Researcher: The target is a phage tail assembly protein from Campylobacterales: MARKAKVIKFEEPIIVGGKEIKEVSMRVPKGKDLKAVSHIVDTHERDMTMVSNLCDLNATMNDFDEMDGKELQQLKKELIVFLT

The starting antibody Fv, numbered sequentially along each chain, is: VH: QVQLQESGAELMKPGASVKLSCKTSGYEFTGFLIEWLKQRPGHGLEWVGEIGPYNGIAKYNEKFKGRATFTADTSSNMAYMQLSSLTTEDSAIYYCARSKFLGFGDFDYWGQGTSVTVSS VL: DIVMTQSPSSLSVSAGEKVTLSCKSSQSLVSRFFGLNAVAWYQQKPGQAPKLLIYGASKLESGVPDRFTGSGSGTDFTLTISSVQAEDLAVYYCQNTYSYPYTFGAGTKLELK

Predicted starting complex, target first:
Amino acid sequence: MARKAKVIKFEEPIIVGGKEIKEVSMRVPKGKDLKAVSHIVDTHERDMTMVSNLCDLNATMNDFDEMDGKELQQLKKELIVFLT
Amino acid sequence: QVQLQESGAELMKPGASVKLSCKTSGYEFTGFLIEWLKQRPGHGLEWVGEIGPYNGIAKYNEKFKGRATFTADTSSNMAYMQLSSLTTEDSAIYYCARSKFLGFGDFDYWGQGTSVTVSS
Amino acid sequence: DIVMTQSPSSLSVSAGEKVTLSCKSSQSLVSRFFGLNAVAWYQQKPGQAPKLLIYGASKLESGVPDRFTGSGSGTDFTLTISSVQAEDLAVYYCQNTYSYPYTFGAGTKLELK
């Protein structure tokens, strides 16, 4: 019935703010979460900002640059599942 | 008309704590990070840290970690910075600012600044 | 911490002249994921808060006159004012926007003769 937060376990830890993160909990995106990023025109930036918010990462550009593509794709895939 | 309105000047003694406020209007408060900056007279700018009003998560410049505390109240669109164990080195103008994009470090709107003077 | 080094510390020019301000970072600020250089430029007029001019090294902030141009890549960045106006009297700061802590250069003071 109600969607639940999704625990996402990484094969390799991601590094955010100098800390290793082995898993995150992605909250269910709500209308307020979509509104919070609605000012971002570039879809790629908007989606990754929403990922950062829903997973409580507060990741910088450097953090995203250094993140392995597999873990980035894993995060984006889970967001898309919530939104489609 | 995005606006950030900061609290008034503070006169403090060493060892005390000060709490500065930043009232925001004209935009979706939870859609942007709130940044805190320090500028001493005749000096450049120093990033104190930031808070995400959306999730309440704060990040601090290591120089201020343990002394600076950020909070945000989404019901009133207010952000706060508390700075404890004040010394004369903390005398400065403190700004709140809005990040242009979440996580991108570009600060597109600034408050007018709050002067903090710490004297013995 | 990423050190942002600005030069010159001050500059005195006549109205209408072209001005180029330099900013150098202690490490590369290229973001390959976002396809930009993570540098911002700010103008601070006396008694005012800083104002964002340029972000992503070369993108002009809305409402900023197009006489302001940001350029450069990697570790070397410039802010160019194509024809300085009287209202451009200010201190100009560059900023690392790539990683924590977000650090600023010491500023370049622009004065008009």
């Amino acid at each position: 019935m109600a969607r639940k937060a999704k625990v996402i376990k990484f094969e390799e830890p991601i590094i955010v703010g100098g800390k290793e993160i082995k898993e995150v909990s992605m909250r269910v995106p709500k209308g307020k979460d979509l509104k919070a990023v609605s000012h971002i025109v570039d879809t790629h930036e908007r989606d990754m900002t929403m990922v950062s918010n829903l997973c409580d990462l507060n990741a910088t550009m450097n953090d995203f640059d250094e993140m392995d593509g597999k873990e980035l794709q894993q995060l984006k895939k889970e967001l898309i599942v919530f939104l489609t | 008309q995005v606006q950030l309105q900061e609290s008034g000047a503070e006169l403090m003694k060493p060892g005390a704590s000060v709490k500065l406020s930043c009232k925001t209007s004209g935009y979706e408060f939870t859609g942007f990070l709130i940044e805190w900056l320090k500028q001493r007279p005749g000096h450049g700018l120093e990033w104190v840290g930031e808070i995400g009003p959306y999730n309440g998560i704060a990040k601090y410049n290591e120089k201020f970690k343990g002394r600076a505390t950020f909070t945000a109240d989404t019901s009133s669109n207010m952000a706060y910075m508390q700075l404890s164990s004040l010394t004369t080195e903390d005398s400065a103008i403190y700004y709140c600012a809005r990040s242009k994009f979440l996580g991108f470090g570009d600060f597109d709107y600034w408050g007018q600044g709050t002067s903090v003077t710490v004297s013995s | 911490d990423i050190v942002m080094t600005q030069s010159p510390s001050s500059l005195s020019v006549s109205a209408g002249e072209k001005v180029t301000l330099s900013c150098k970072s202690s490490q590369s600020l290229v973001s390959r994921f976002f396809g930009l250089n993570a540098v911002a430029w700010y103008q601070q007029k006396p008694g005012q808060a800083p104002k964002l001019l340029i972000y992503g090294a070369s993108k002009l902030e809305s409402g900023v006159p197009d006489r302001f141009t940001g350029s450069g890549s990697g570790t070397d960045f410039t802010l160019t004012i194509s024809s300085v106006q009287a209202e451009d009297l200010a201190v100009y700061y560059c900023q690392n926007t790539y990683s924590y802590p977000y650090t600023f250069g010491a500023g370049t003071k622009l004065e008009l003769k």

Modeller: All structures and outcomes here are computed predictions, not measurements.

Researcher: What does heavy-chain F104W do?

Modeller: It is predicted to be harmless, with no gain, and is not kept. The larger ring in CDR-H3 meets target E45 and M61 just as phenylalanine does.

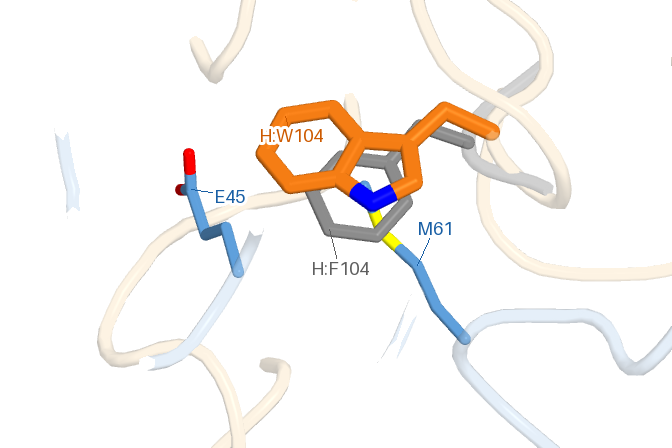
Heavy-chain F104W beside target E45 and M61, with the old side chain gray, the new one orange and target residues blue. Each close-up shows one of several predicted models, with close polar atoms joined by dashes; a bond that most other predictions lack is treated as absent in the text.

Researcher: And light-chain F33L/A38P?

Modeller: Predicted stability is about unchanged, so the starting design stays. In CDR-L1, leucine keeps target H44, F64, D65 and L72 but loses M48, which light-chain F34 picks up. Proline adds contact with target M61.

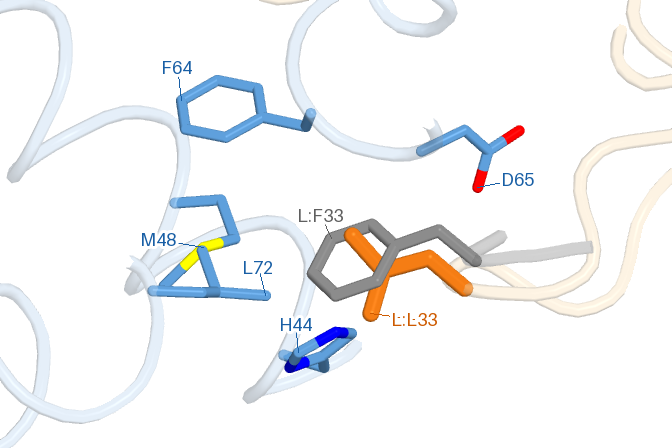
Light-chain F33L with target H44, M48, F64, D65 and L72.

Researcher: How does heavy-chain G52N/K100D fare?

Modeller: It is predicted to stabilize the complex and becomes the best design so far. Both old residues hardly reach the target. Now asparagine in CDR-H2 hydrogen-bonds to target N53 and N58, and aspartate in CDR-H3 to target H39. Either could account for the gain.

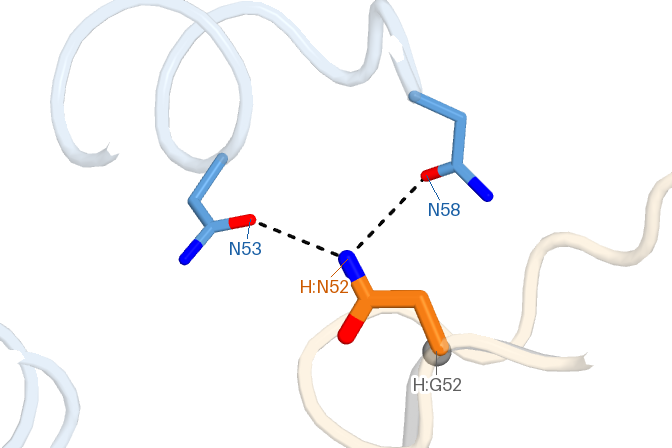
Heavy-chain G52N with target N53 and N58.

Researcher: What about heavy-chain Y54L with light-chain S31N?

Modeller: This mutant is predicted to be very harmful and is dropped. Leucine, lacking tyrosine's hydroxyl, loses the hydrogen bond to target D33. Asparagine trades serine's bond to target D65 for one to the M61 backbone. Losing these aspartate partners may be the cost.

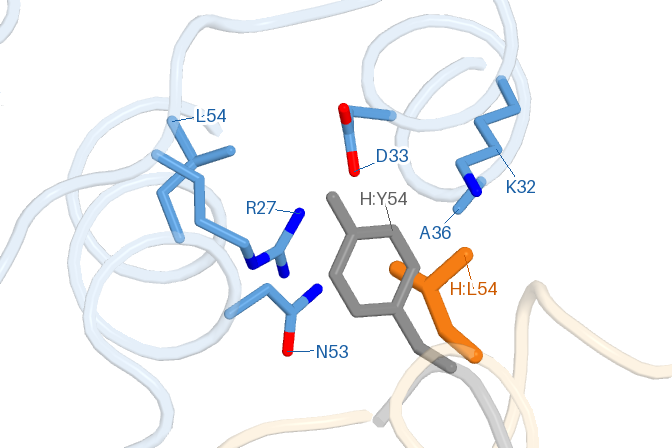
Heavy-chain Y54L near target D33, A36 and N53.

Researcher: And light-chain T97S/Y100H, in CDR-L3?

Modeller: The pair is predicted to be helpful and joins the best design so far. Its own contacts don't explain why: position 97 still only grazes target M61, and histidine rests against target T60 as tyrosine did. The benefit may be indirect, since heavy-chain K59 gains a hydrogen bond to the target's L57 backbone and heavy-chain L102 reaches T60.

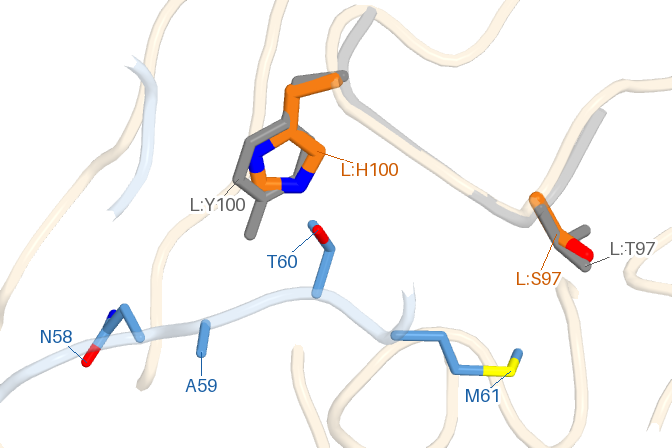
Light-chain T97S/Y100H near target T60 and M61.

Researcher: What happens with heavy-chain F32Y/N55H?

Modeller: They are predicted to destabilize the complex and are left out. Tyrosine keeps the contact with target H39. Histidine still hydrogen-bonds to target N58 but no longer to D56, a plausible source of the loss.

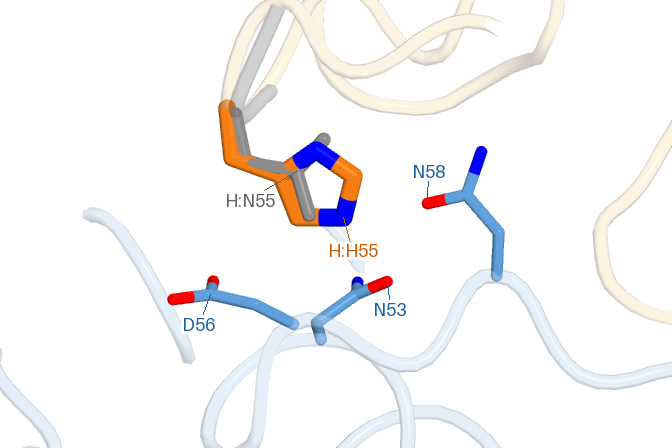
Heavy-chain N55H with target N53, D56 and N58.

Researcher: And light-chain S31V/F33V?

Modeller: The prediction is strong destabilization, so neither stays. Valine at 31 cannot make serine's hydrogen bond to target D65. At 33 it keeps the backbone bonds but loses packing with target H44, M48 and L72, apparently too short for this largely hydrophobic patch.

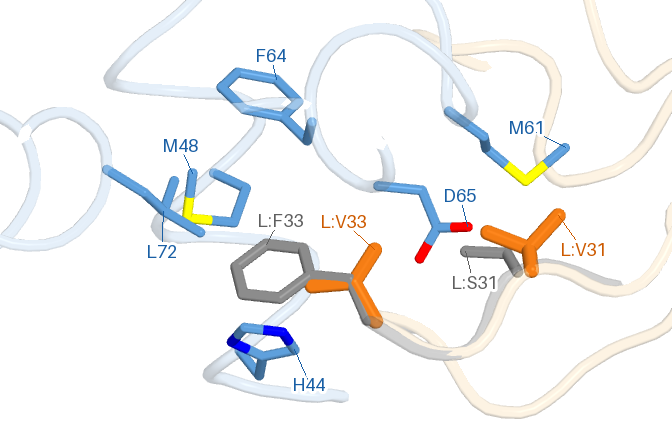
Light-chain S31V/F33V near target H44, M48, D65 and L72.

Researcher: How about light-chain F33E/S99Y?

Modeller: This is predicted to be very harmful and is discarded. Glutamate gains a salt bridge to target K76 and a hydrogen bond to H44, but abandons M48, F64 and L72. Tyrosine meets target N62 as serine did. The polar gains probably cannot repay the lost hydrophobic packing.

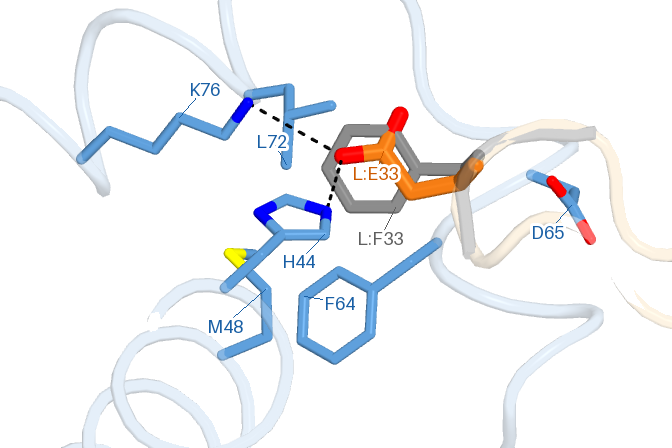
Light-chain F33E with target H44, M48, F64, L72 and K76.

Researcher: What does light-chain S31D/Y98G give?

Modeller: It is predicted to destabilize the complex severely and is rejected. The mutant has no reliable placement, so its contacts are unknown. Aspartate might repel target D65, serine's former partner, while glycine removes a side chain that lay against target M61, N62 and D65.

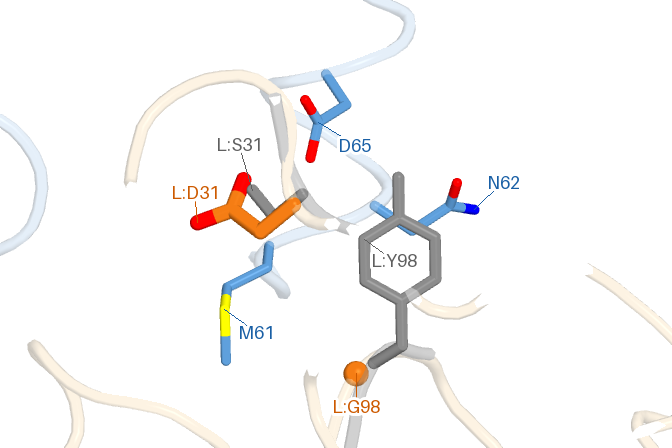
Light-chain S31D/Y98G, overlaid on the earlier design's pose, near target M61, N62 and D65.

Researcher: And heavy-chain N55D/L102F?

Modeller: The pair is predicted to do great harm and is not kept. Aspartate puts a negative charge beside target D56, where asparagine made a hydrogen bond. Phenylalanine shifts toward target E45 and M48, giving up T60, F64 and the backbone bond to M61. Both could contribute.

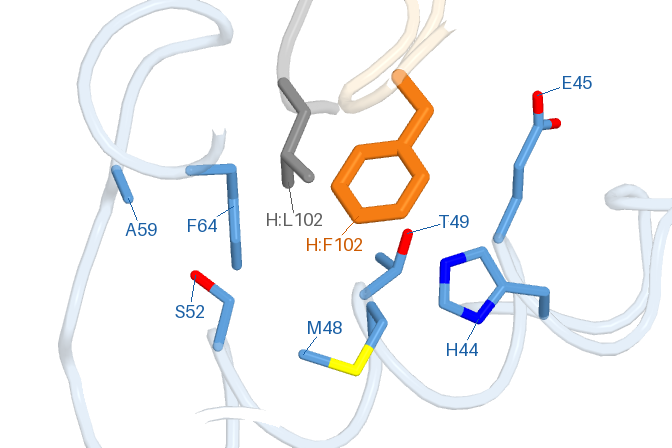
Heavy-chain L102F with target E45, M48, T49 and F64.

Researcher: What about heavy-chain F101D/L102K?

Modeller: Destabilization is predicted, so both are dropped. Aspartate exchanges packing against target T49 for a hydrogen bond to N53. Lysine forms a salt bridge with target E45 but loses T60, F64 and the M61 backbone bond. This part of CDR-H3 seems better served by nonpolar side chains.

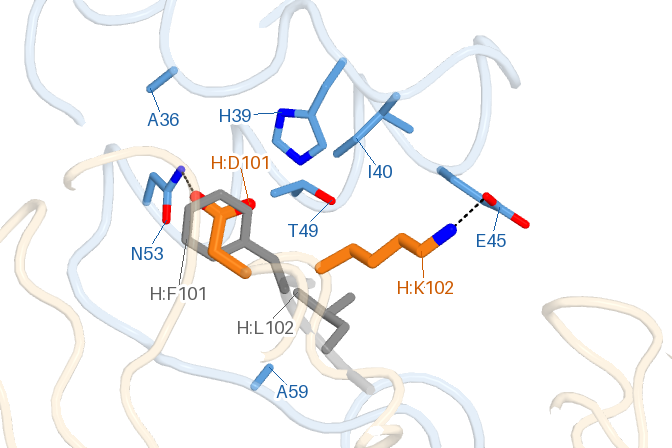
Heavy-chain F101D/L102K near target E45, T49 and N53.

Researcher: And heavy-chain F104Y?

Modeller: It is predicted to be very harmful and is set aside. The local contacts don't explain this: the ring still meets target E45 and M61, and even adds a hydrogen bond to E45. Elsewhere, heavy-chain Y54 loses target R27 and heavy-chain K59 loses L57 and N58, hinting at a wider shift.

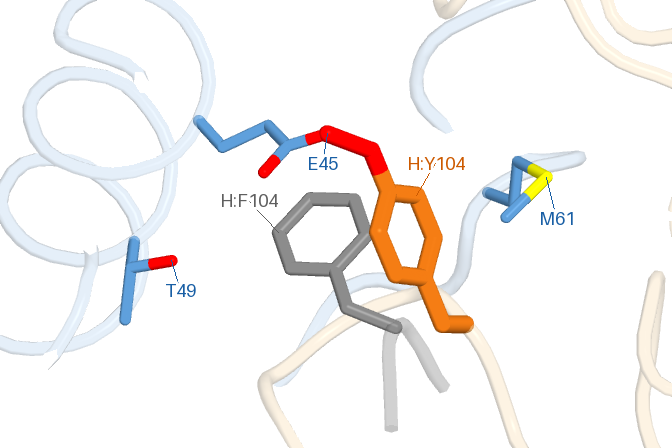
Heavy-chain F104Y with target E45, T49 and M61.

Researcher: What does light-chain L36K do?

Modeller: It is predicted to stabilize the complex, giving a new best design so far. Leucine in CDR-L1 touched only target M61. Lysine's long hydrocarbon stem keeps that contact while its charged tip forms a salt bridge with target E45. The benefit likely comes from adding charge pairing without sacrificing packing.

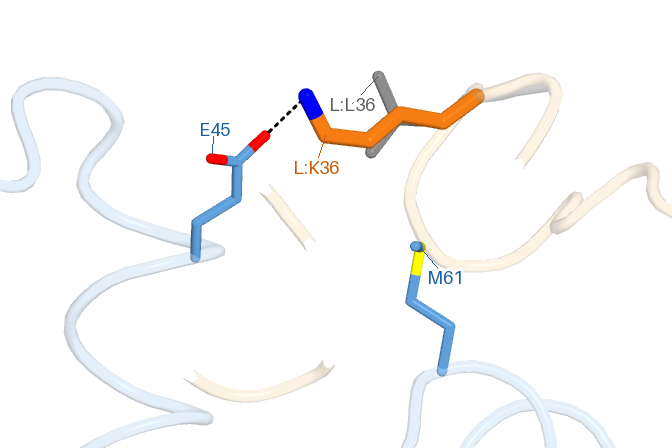
Light-chain L36K with target E45 and M61.

Researcher: And heavy-chain F104R with light-chain Y98R?

Modeller: Together they are predicted to be harmful and are not adopted. Arginine at 104 loses target E45 and scarcely reaches M61. At 98 it forms a salt bridge with target D65 but loses M61. Light-chain K36 also stops packing against E45, so lost packing may outweigh the new bridge.

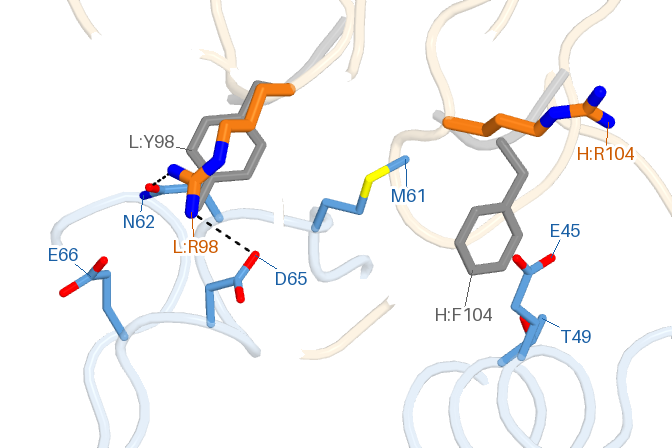
Heavy-chain F104R and light-chain Y98R near target E45, M61, N62 and D65.

Researcher: How does heavy-chain G103S with light-chain H100K fare?

Modeller: It is predicted to destabilize the complex sharply and is discarded. Serine adds contact with target T60, and lysine keeps T60 while bonding to the N58 backbone, which doesn't explain the result. Heavy-chain G31 and F101 lose target H39, so the loops may be displaced.

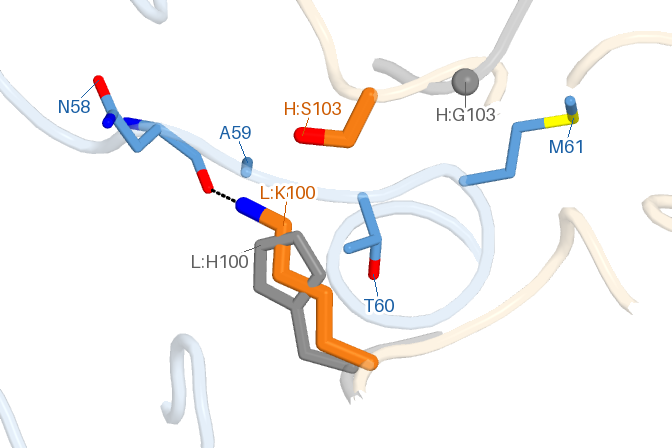
Heavy-chain G103S and light-chain H100K near target N58, T60 and M61.

Researcher: And heavy-chain L102M with light-chain S99R?

Modeller: These are predicted to be harmless but no better, so they aren't carried forward. Flexible, nonpolar methionine keeps target T49, T60 and F64 and adds M48 and A59, though the M61 backbone bond goes. Arginine touches target N62 as serine did.

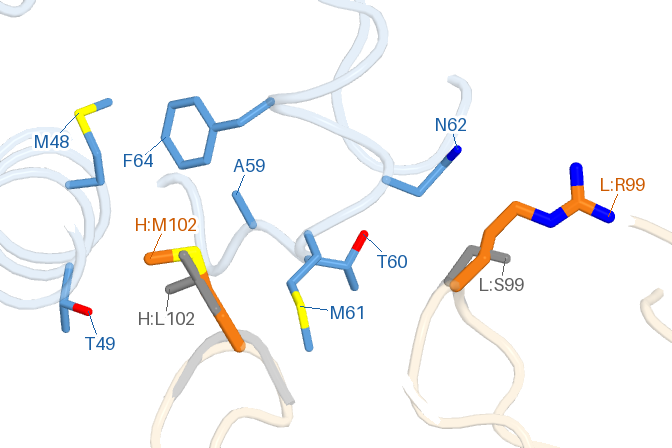
Heavy-chain L102M and light-chain S99R near target T49, T60, N62 and F64.

Researcher: What about heavy-chain F32I with light-chain F34Y?

Modeller: Large harm is predicted, and neither is kept. Isoleucine still meets target H39. Tyrosine retains target H44, M48, M61 and F64 but loses E45, and light-chain K36 loses its E45 packing too. The hydroxyl may fit poorly here, though either edit could be responsible.

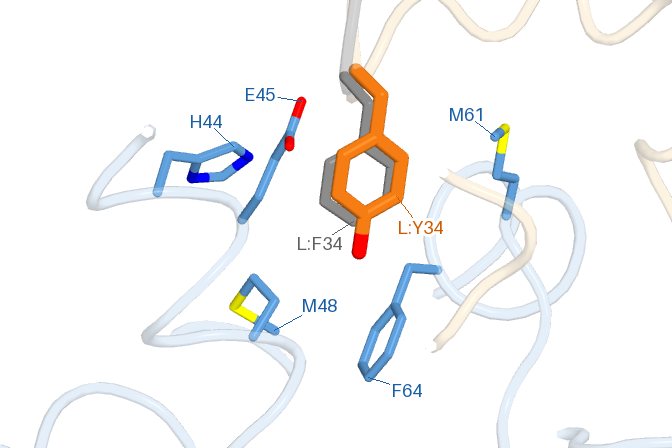
Light-chain F34Y with target H44, E45, M48, M61 and F64.

Researcher: And light-chain Y98L?

Modeller: It is predicted to be harmless, without improvement, so tyrosine stays. Leucine gives up target T60, M61 and D65 but keeps packing and a backbone hydrogen bond with N62. Tyrosine's additional contacts therefore seem dispensable.

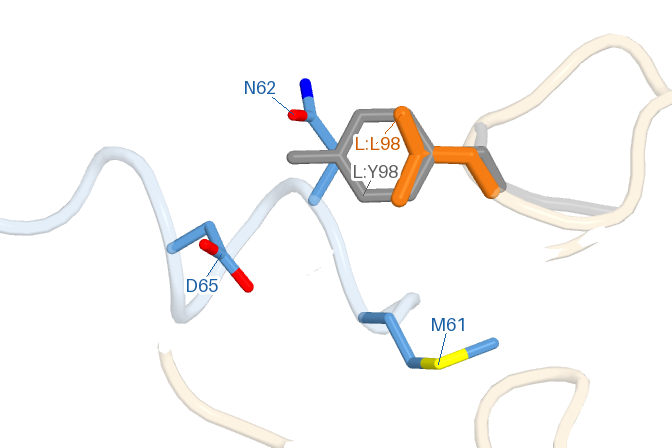
Light-chain Y98L with target M61, N62 and D65.

Researcher: Which design is best overall?

Modeller: The one carrying heavy-chain G52N/K100D and light-chain L36K/T97S/Y100H. It is predicted to form a far more stable complex than the start, with a confidently modelled interface: VH: QVQLQESGAELMKPGASVKLSCKTSGYEFTGFLIEWLKQRPGHGLEWVGEINPYNGIAKYNEKFKGRATFTADTSSNMAYMQLSSLTTEDSAIYYCARSDFLGFGDFDYWGQGTSVTVSS VL: DIVMTQSPSSLSVSAGEKVTLSCKSSQSLVSRFFGKNAVAWYQQKPGQAPKLLIYGASKLESGVPDRFTGSGSGTDFTLTISSVQAEDLAVYYCQNSYSHPYTFGAGTKLELK

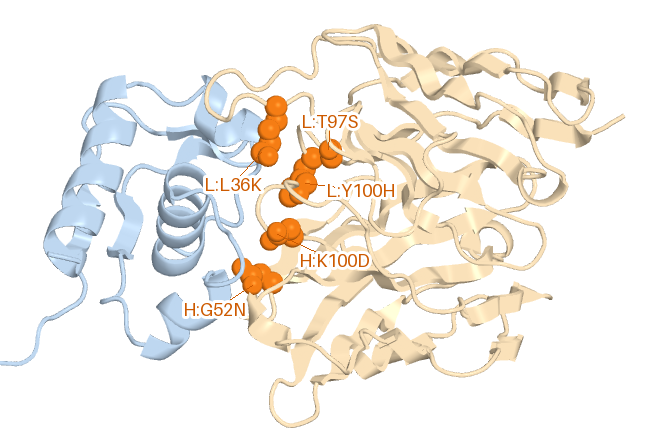
The final complex, with the target pale blue, the binder pale orange and changed side chains as orange spheres.

Researcher: What does this target want from a binder?

Modeller: The predictions favor nonpolar cover over target M48, M61, F64 and L72 and nearby T49. Light-chain F33 and F34 and heavy-chain L102 and F104 supply it. Leucine appears tolerated at light-chain 33, methionine at heavy-chain 102 and tryptophan at heavy-chain 104.

Around that patch they favor matched polar partners: light-chain K36 for target E45, light-chain S31 for D65, heavy-chain Y54 for D33, heavy-chain N52 and N55 for the N53 to N58 stretch, and heavy-chain D100 for H39. Light-chain H100 with S97 is also favored.

They disfavor tyrosine at heavy-chain 104. Judging from paired edits, they also argue against valine or glutamate at light-chain 33, negative charge beside target D56 or D65, and salt bridges gained at the expense of hydrophobic packing.